Q: The target is the ATP-cone domain of the transcriptional repressor NrdR from Fusobacterium nucleatum subsp. nucleatum: IYVVKKDNRRVKYDREKLLRGLTFATAKRNVSREELDKIITDIERSLQNSLISEISSKDLGEKVLEKLRELDQVAYVRFASVYKEFDDIKS

The starting design is a 92-residue minibinder: SNNDWMADMVDHDVEYPRLVALWKQASPKLRRELYDSLVELSADLERKIAELEALIAANGEDPGSERGQAVANYKRFYRFIMRELPKFEELQ

Where do they meet?

A: On a mostly helical surface. Binder Trp5 and Met9 lie against target Leu60 and its surroundings, binder helices 2 and 3 cover target Tyr76 and Val77, and acidic binder residues pair with target lysines and arginines. All structures and binding effects here are computed, not measured.

Q: The first design combines S37A and L45D. Binder Ser37 hydrogen-bonds to target Arg78, while Leu45 has no steady partner. Better, worse or a tie?

A: Better, by prediction, so it becomes the reference, the design we build on and compare against. Ala37 rests against Arg78, and binder Met9 gains target Phe79. Neither replacement can be credited alone.

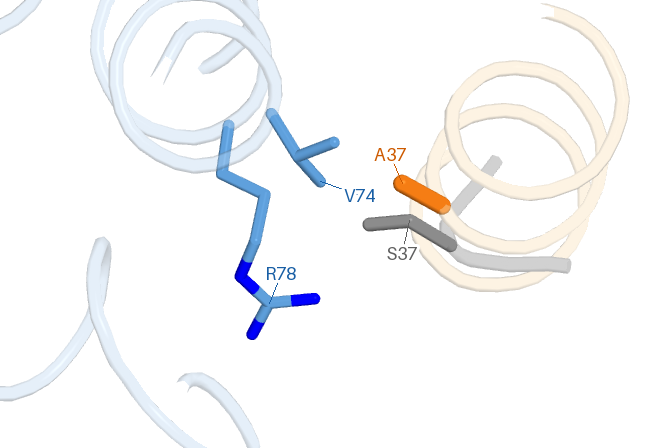
S37A beside target Val74 and Arg78, with the old side chain gray, the new orange and target residues blue. The close-ups each come from a single predicted structure, whose polar contacts are dashed; only those that persist from model to model count as bonds in the text.

Q: Binder Glu66 forms a salt bridge with target Lys84; Gln69 has no lasting contact. What would you anticipate from E66R with Q69N?

A: Essentially no predicted change, so the reference stays. Arg66 meets target Ile89 instead, perhaps offsetting the lost bridge.

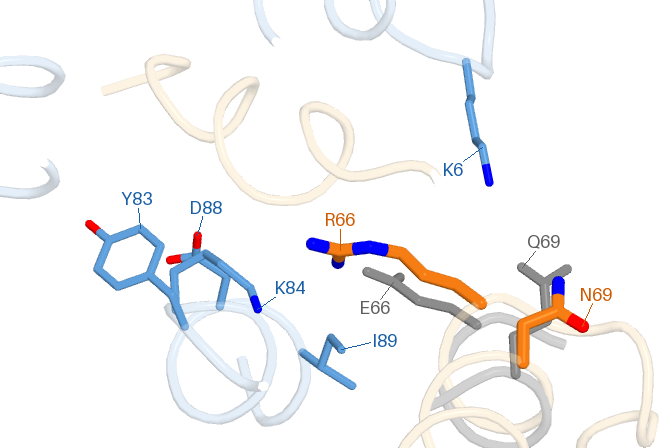
E66R and Q69N with target Tyr83, Lys84 and Ile89.

Q: Binder Tyr74 grazes target Lys84 and Phe86. Is Y74N tolerated?

A: Yes, with predicted affinity about unchanged, though it is not kept. Asn74 sits more firmly against both, while contacts elsewhere come and go.

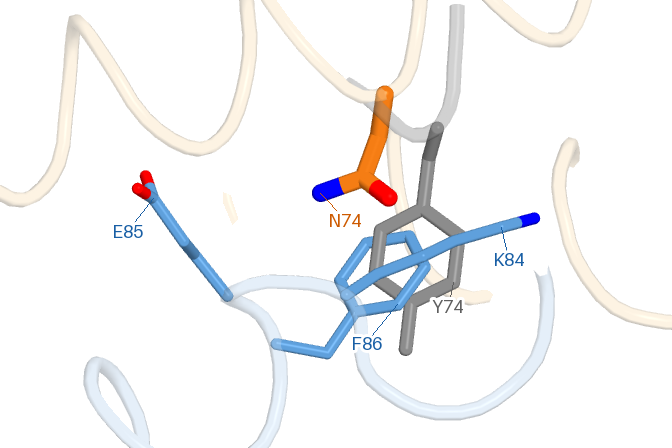
Y74N near target Lys84, Glu85 and Phe86.

Q: Binder Asn3 lies against target Glu85. Is N3D a gain, a loss or neutral?

A: Neutral in the model. Asp3 only skims target Lys5, Arg9, Val11 and Lys17, probably too loosely for its charge to help.

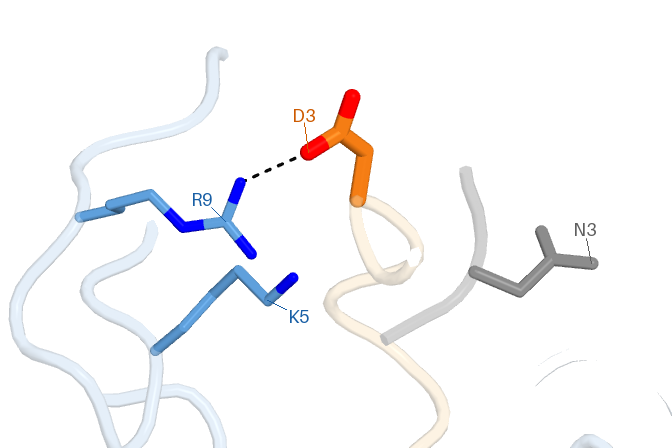
N3D near target Lys5 and Arg9, with the old binder laid onto the new pose.

Q: Binder Leu19 touches target Val77. Should I prioritize L19I?

A: Yes, predicted binding rises, and this becomes the reference. Ile19 reaches target Tyr76 as well as Val77. Branching nearer the backbone may fit this hydrophobic patch more closely.

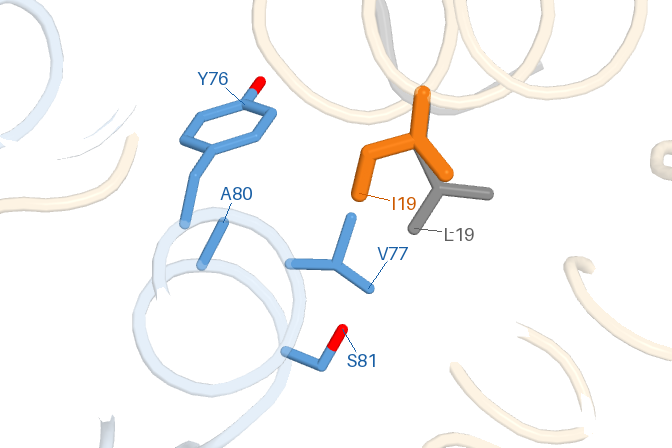
L19I beside target Tyr76 and Val77.

Q: Binder Met9 contacts target Ser57, Leu60, Gly61, Val64 and Phe79; binder Val10 contacts Phe79 and Ala80. Does M9F with V10F damage the interface?

A: Yes, binding is expected to suffer. Phe9 trades Ser57 for target Leu18, and Phe10 keeps only Ala80. Adjacent rigid rings may be too bulky here, though either could be responsible.

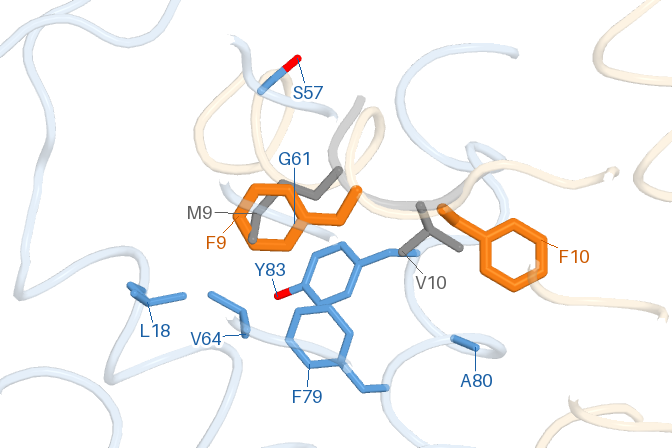
M9F and V10F among target Leu18, Val64, Phe79 and Ala80.

Q: With binder Met9 in that same pocket and Phe77 against target Ser81, how would you tag M9E plus F77H?

A: Worse, as computed, with a shifted pose. His77 hydrogen-bonds to Ser81, but Glu9 retains only target Ser57. Burying a charge among hydrophobic groups is costly, a plausible cause that this pair cannot isolate.

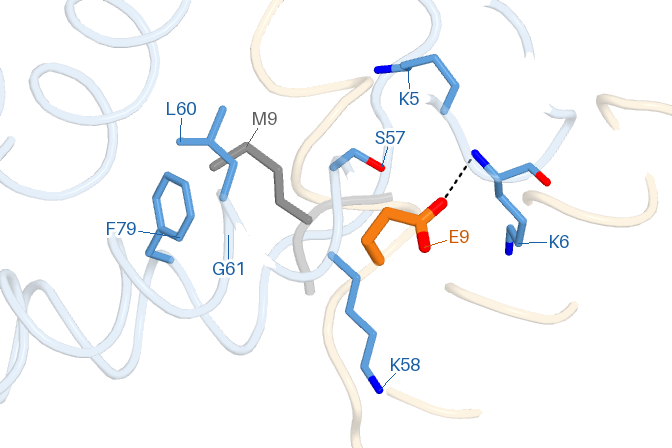
M9E with target Ser57, Leu60, Gly61 and Phe79.

Q: Binder Glu51 leans on target Phe86 and forms a salt bridge with Lys90. What would you expect from E51F?

A: A decline in predicted binding. Phe51 finds no steady partner, and other binder contacts with Lys90 disappear. The bridge may help hold this edge in place.

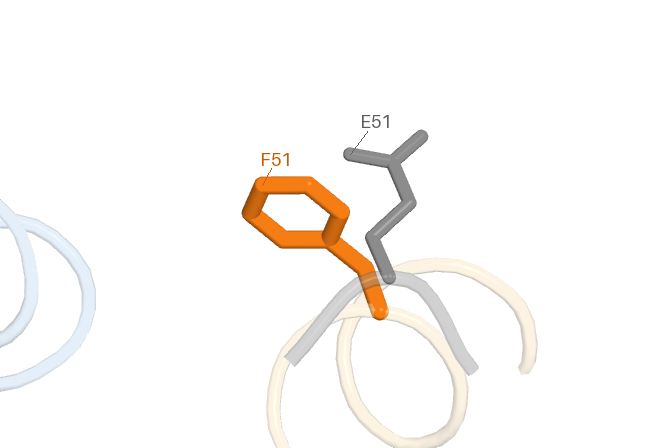
E51F, with the old binder laid onto the new pose and no target residue close enough to draw.

Q: In the present reference, binder Asn3 touches target Lys17 and makes a backbone hydrogen bond to it. Is N3D tolerated here?

A: Yes, modelled affinity holds, and the reference stands. Asp3 keeps the bond, as might be expected of one made through the backbone.

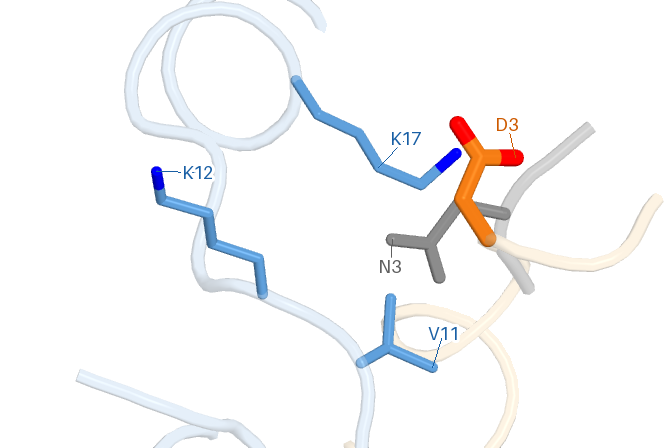
N3D near target Val11, Lys12 and Lys17.

Q: Binder Leu52 touches target Phe86 and Ile89, and binder Glu66 pairs with target Lys84. How would you label L52I with E66G?

A: Neutral, by prediction. Ile52 keeps Phe86, and Gly66 merely brushes Ile89. Again, the Lys84 bridge seems dispensable.

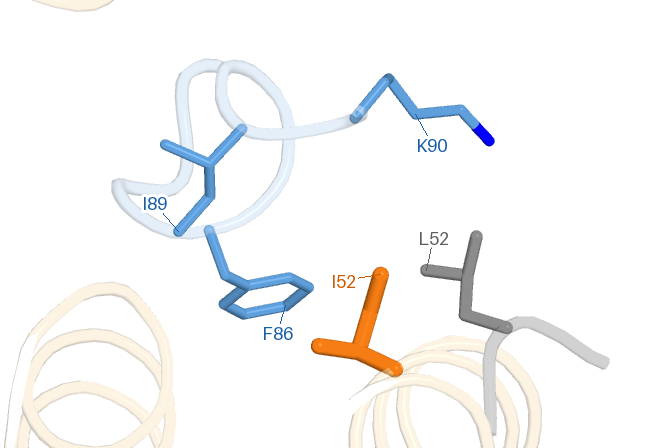
L52I beside target Phe86, Ile89 and Lys90.

Q: Binder Glu51 engages target Phe86 and Lys90, while binder Asn73 meets target Tyr83. Is E51R with N73D worth prioritizing?

A: No, computed binding falls. Neither new residue holds a target contact. Reversing the charge facing Lys90 could explain it, but N73D may contribute.

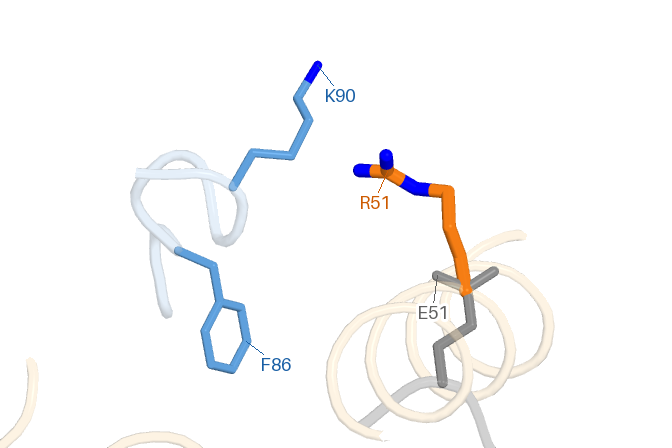
E51R with target Phe86 and Lys90.

Q: Binder Leu41 rests on target Phe24 and Arg78. Does L41N harm the interface?

A: No, binding is predicted to hold, without improving. Asn41 hydrogen-bonds to target Ser81 and the Arg78 backbone, which may repay the lost hydrophobic contact.

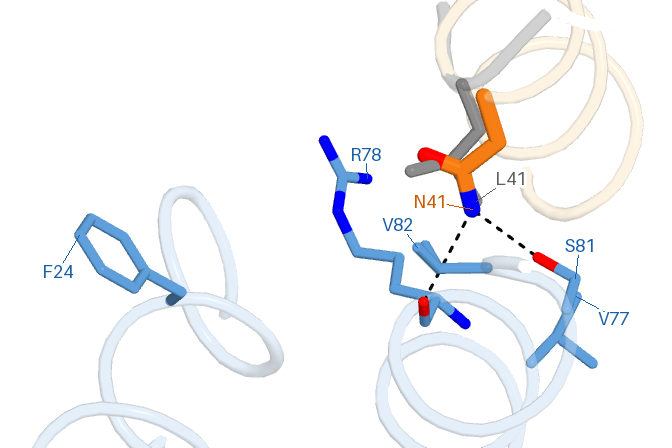
L41N among target Phe24, Arg78 and Ser81.

Q: Binder Arg18 sits near another positive charge, target Arg69. Is R18E better, worse or a tie?

A: Far worse in the prediction. Glu18 has no stable partner, the pose shifts, and the binder loses bonds to target Lys5, Lys6 and Ser57. Simple charge matching would suggest the opposite, and the local contacts do not explain the drop.

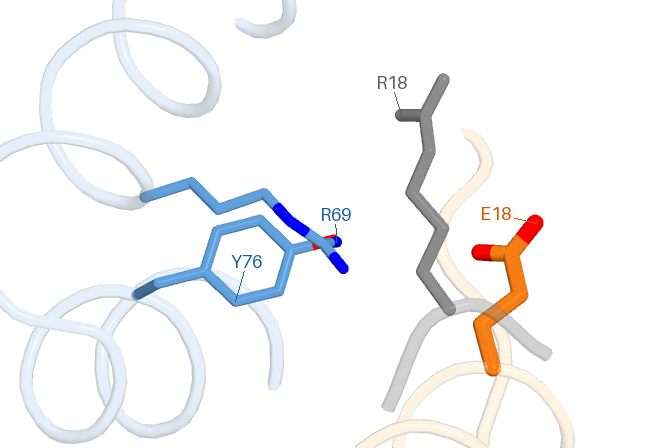
R18E near target Arg69 and Tyr76.

Q: Binder Glu51 has target Phe86 and Lys90 as partners; binder Tyr74 skims target Lys84, Phe86 and Ile89. What do you anticipate for E51Y with Y74T?

A: A predicted decline. Thr74 settles against Phe86, but Tyr51 only grazes Ile89. Every design replacing Glu51 has lost the Lys90 bridge, making that a likely shared cause.

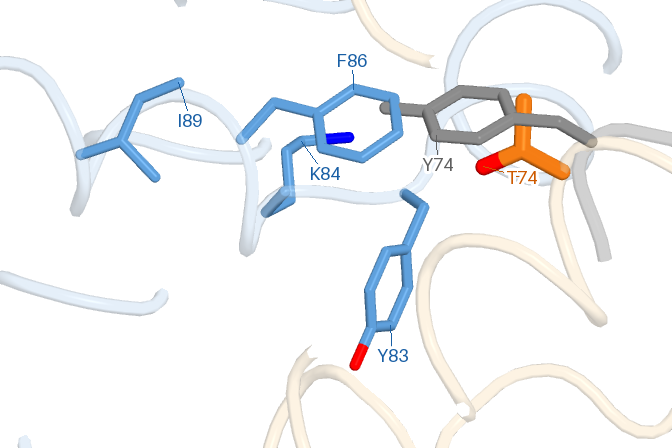
Y74T with target Lys84, Phe86 and Ile89.

Q: Binder Val10 touches target Phe79 and Ala80. Is V10L tolerated?

A: Yes, with computed affinity about level, so Val10 stays. Leu10 adds target Leu65 and Tyr83, but salt bridges to target Lys5 and Lys58 vanish, possibly cancelling the benefit.

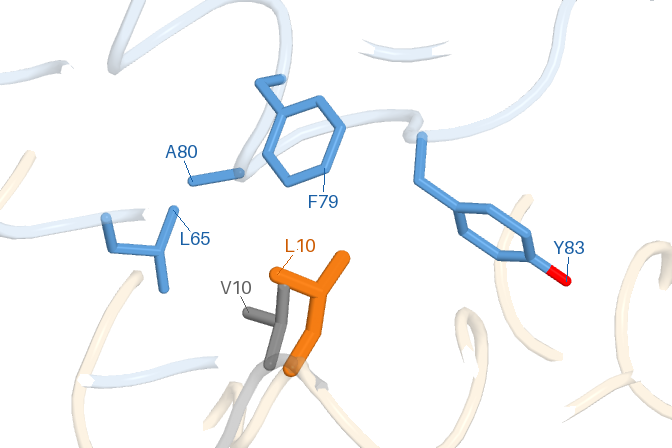
V10L among target Leu65, Phe79, Ala80 and Tyr83.

Q: Binder Ala37 rests against target Arg78, and binder Glu84 has no regular contact. Is A37S with E84L a gain, a loss or neutral?

A: A large predicted gain, and the new reference. The restored Ser37 hydrogen-bonds to Arg78, while Leu84 just brushes target Ser81. Binder Arg18 gains a salt bridge to target Glu62, yet binder Glu51 loses its partners. The interface may be settling differently, and the two replacements' shares cannot be separated.

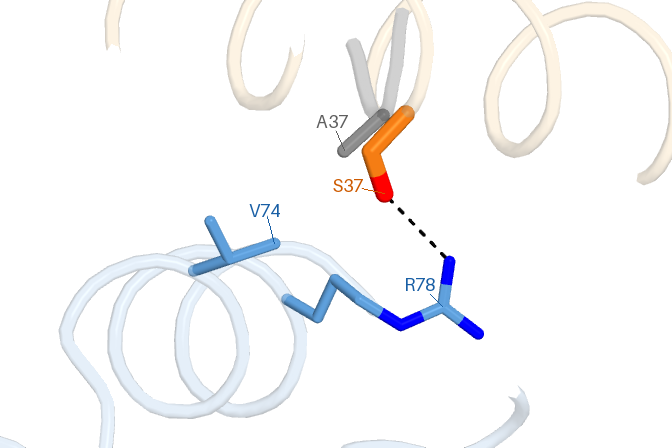
A37S beside target Val74 and Arg78.

Q: Binder Trp5 spreads across target Val3, Lys5, Val11, Tyr13, Asp14, Lys17 and Leu60, with a backbone hydrogen bond to Ser57. Should I prioritize W5Y?

A: No particular reason; predicted binding is about the same. Tyr5 keeps much of that surface and hydrogen-bonds to the Asp14 backbone, so a smaller aromatic ring appears sufficient.

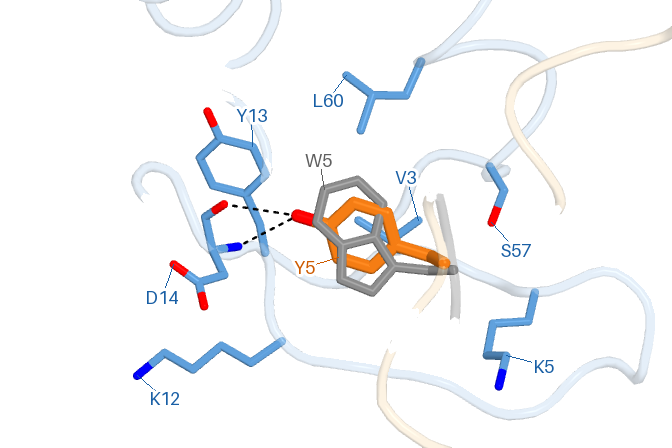
W5Y with target Val3, Asp14 and Leu60.

Q: Binder Ile19 lies on target Tyr76 and Val77. Does I19E damage the interface?

A: Yes, modelled binding suffers greatly, and the binder adopts a different pose. Glu19 touches only Val77. A carboxylate is probably ill suited to this hydrophobic patch.

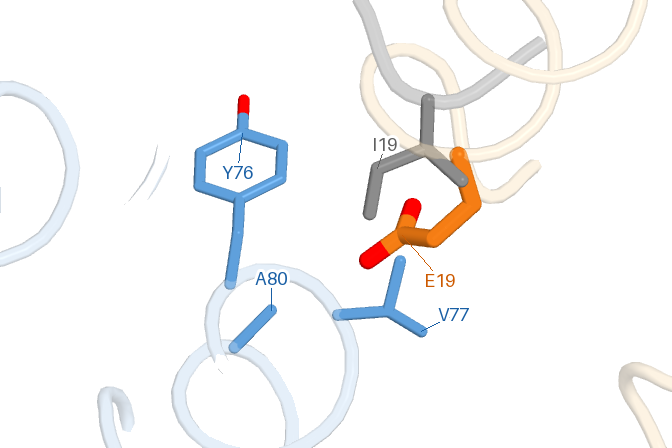
I19E near target Tyr76, Val77 and Ala80.

Q: Which design is best overall?

A: The one carrying L19I, L45D and E84L, with serine back at position 37. It is predicted to bind far better than the start: SNNDWMADMVDHDVEYPRIVALWKQASPKLRRELYDSLVELSADDERKIAELEALIAANGEDPGSERGQAVANYKRFYRFIMRLLPKFEELQ

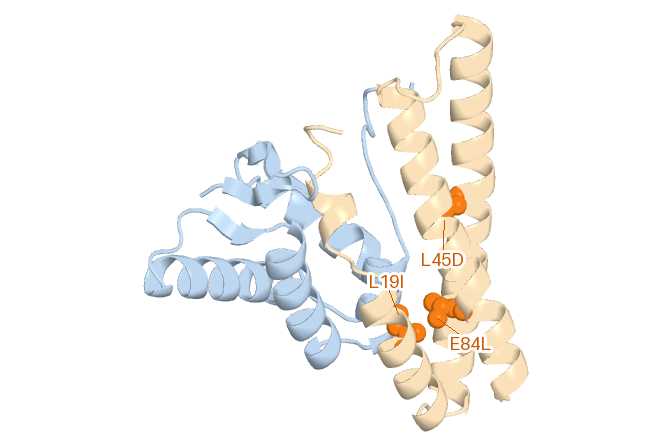
The final complex, target pale blue and binder pale orange, with side chains that differ from the start as orange spheres.

Q: What does this target want from a binder?

A: The predictions favor hydrophobic anchors: an aromatic ring at binder position 5, methionine at 9 against target Leu60, Val64 and Phe79, valine or leucine at 10, and isoleucine at 19 on target Tyr76 and Val77. The best design also keeps binder Phe77 across target Ala80 to Tyr83. Around these, they favor keeping binder Arg18, and combining Ser37, which bonds to target Arg78, with binder Leu84. Binder Glu51 is preferred to the alternatives tried, although its bridge is absent from the final complex. Positions 3, 41, 66 and 74 appear more forgiving.

They disfavor glutamate at binder position 18 or 19 most strongly, and also the pairs M9E with F77H and M9F with V10F. Avoid putting charge into the hydrophobic patches, and do not assume that reversing a charge near a like charge will help.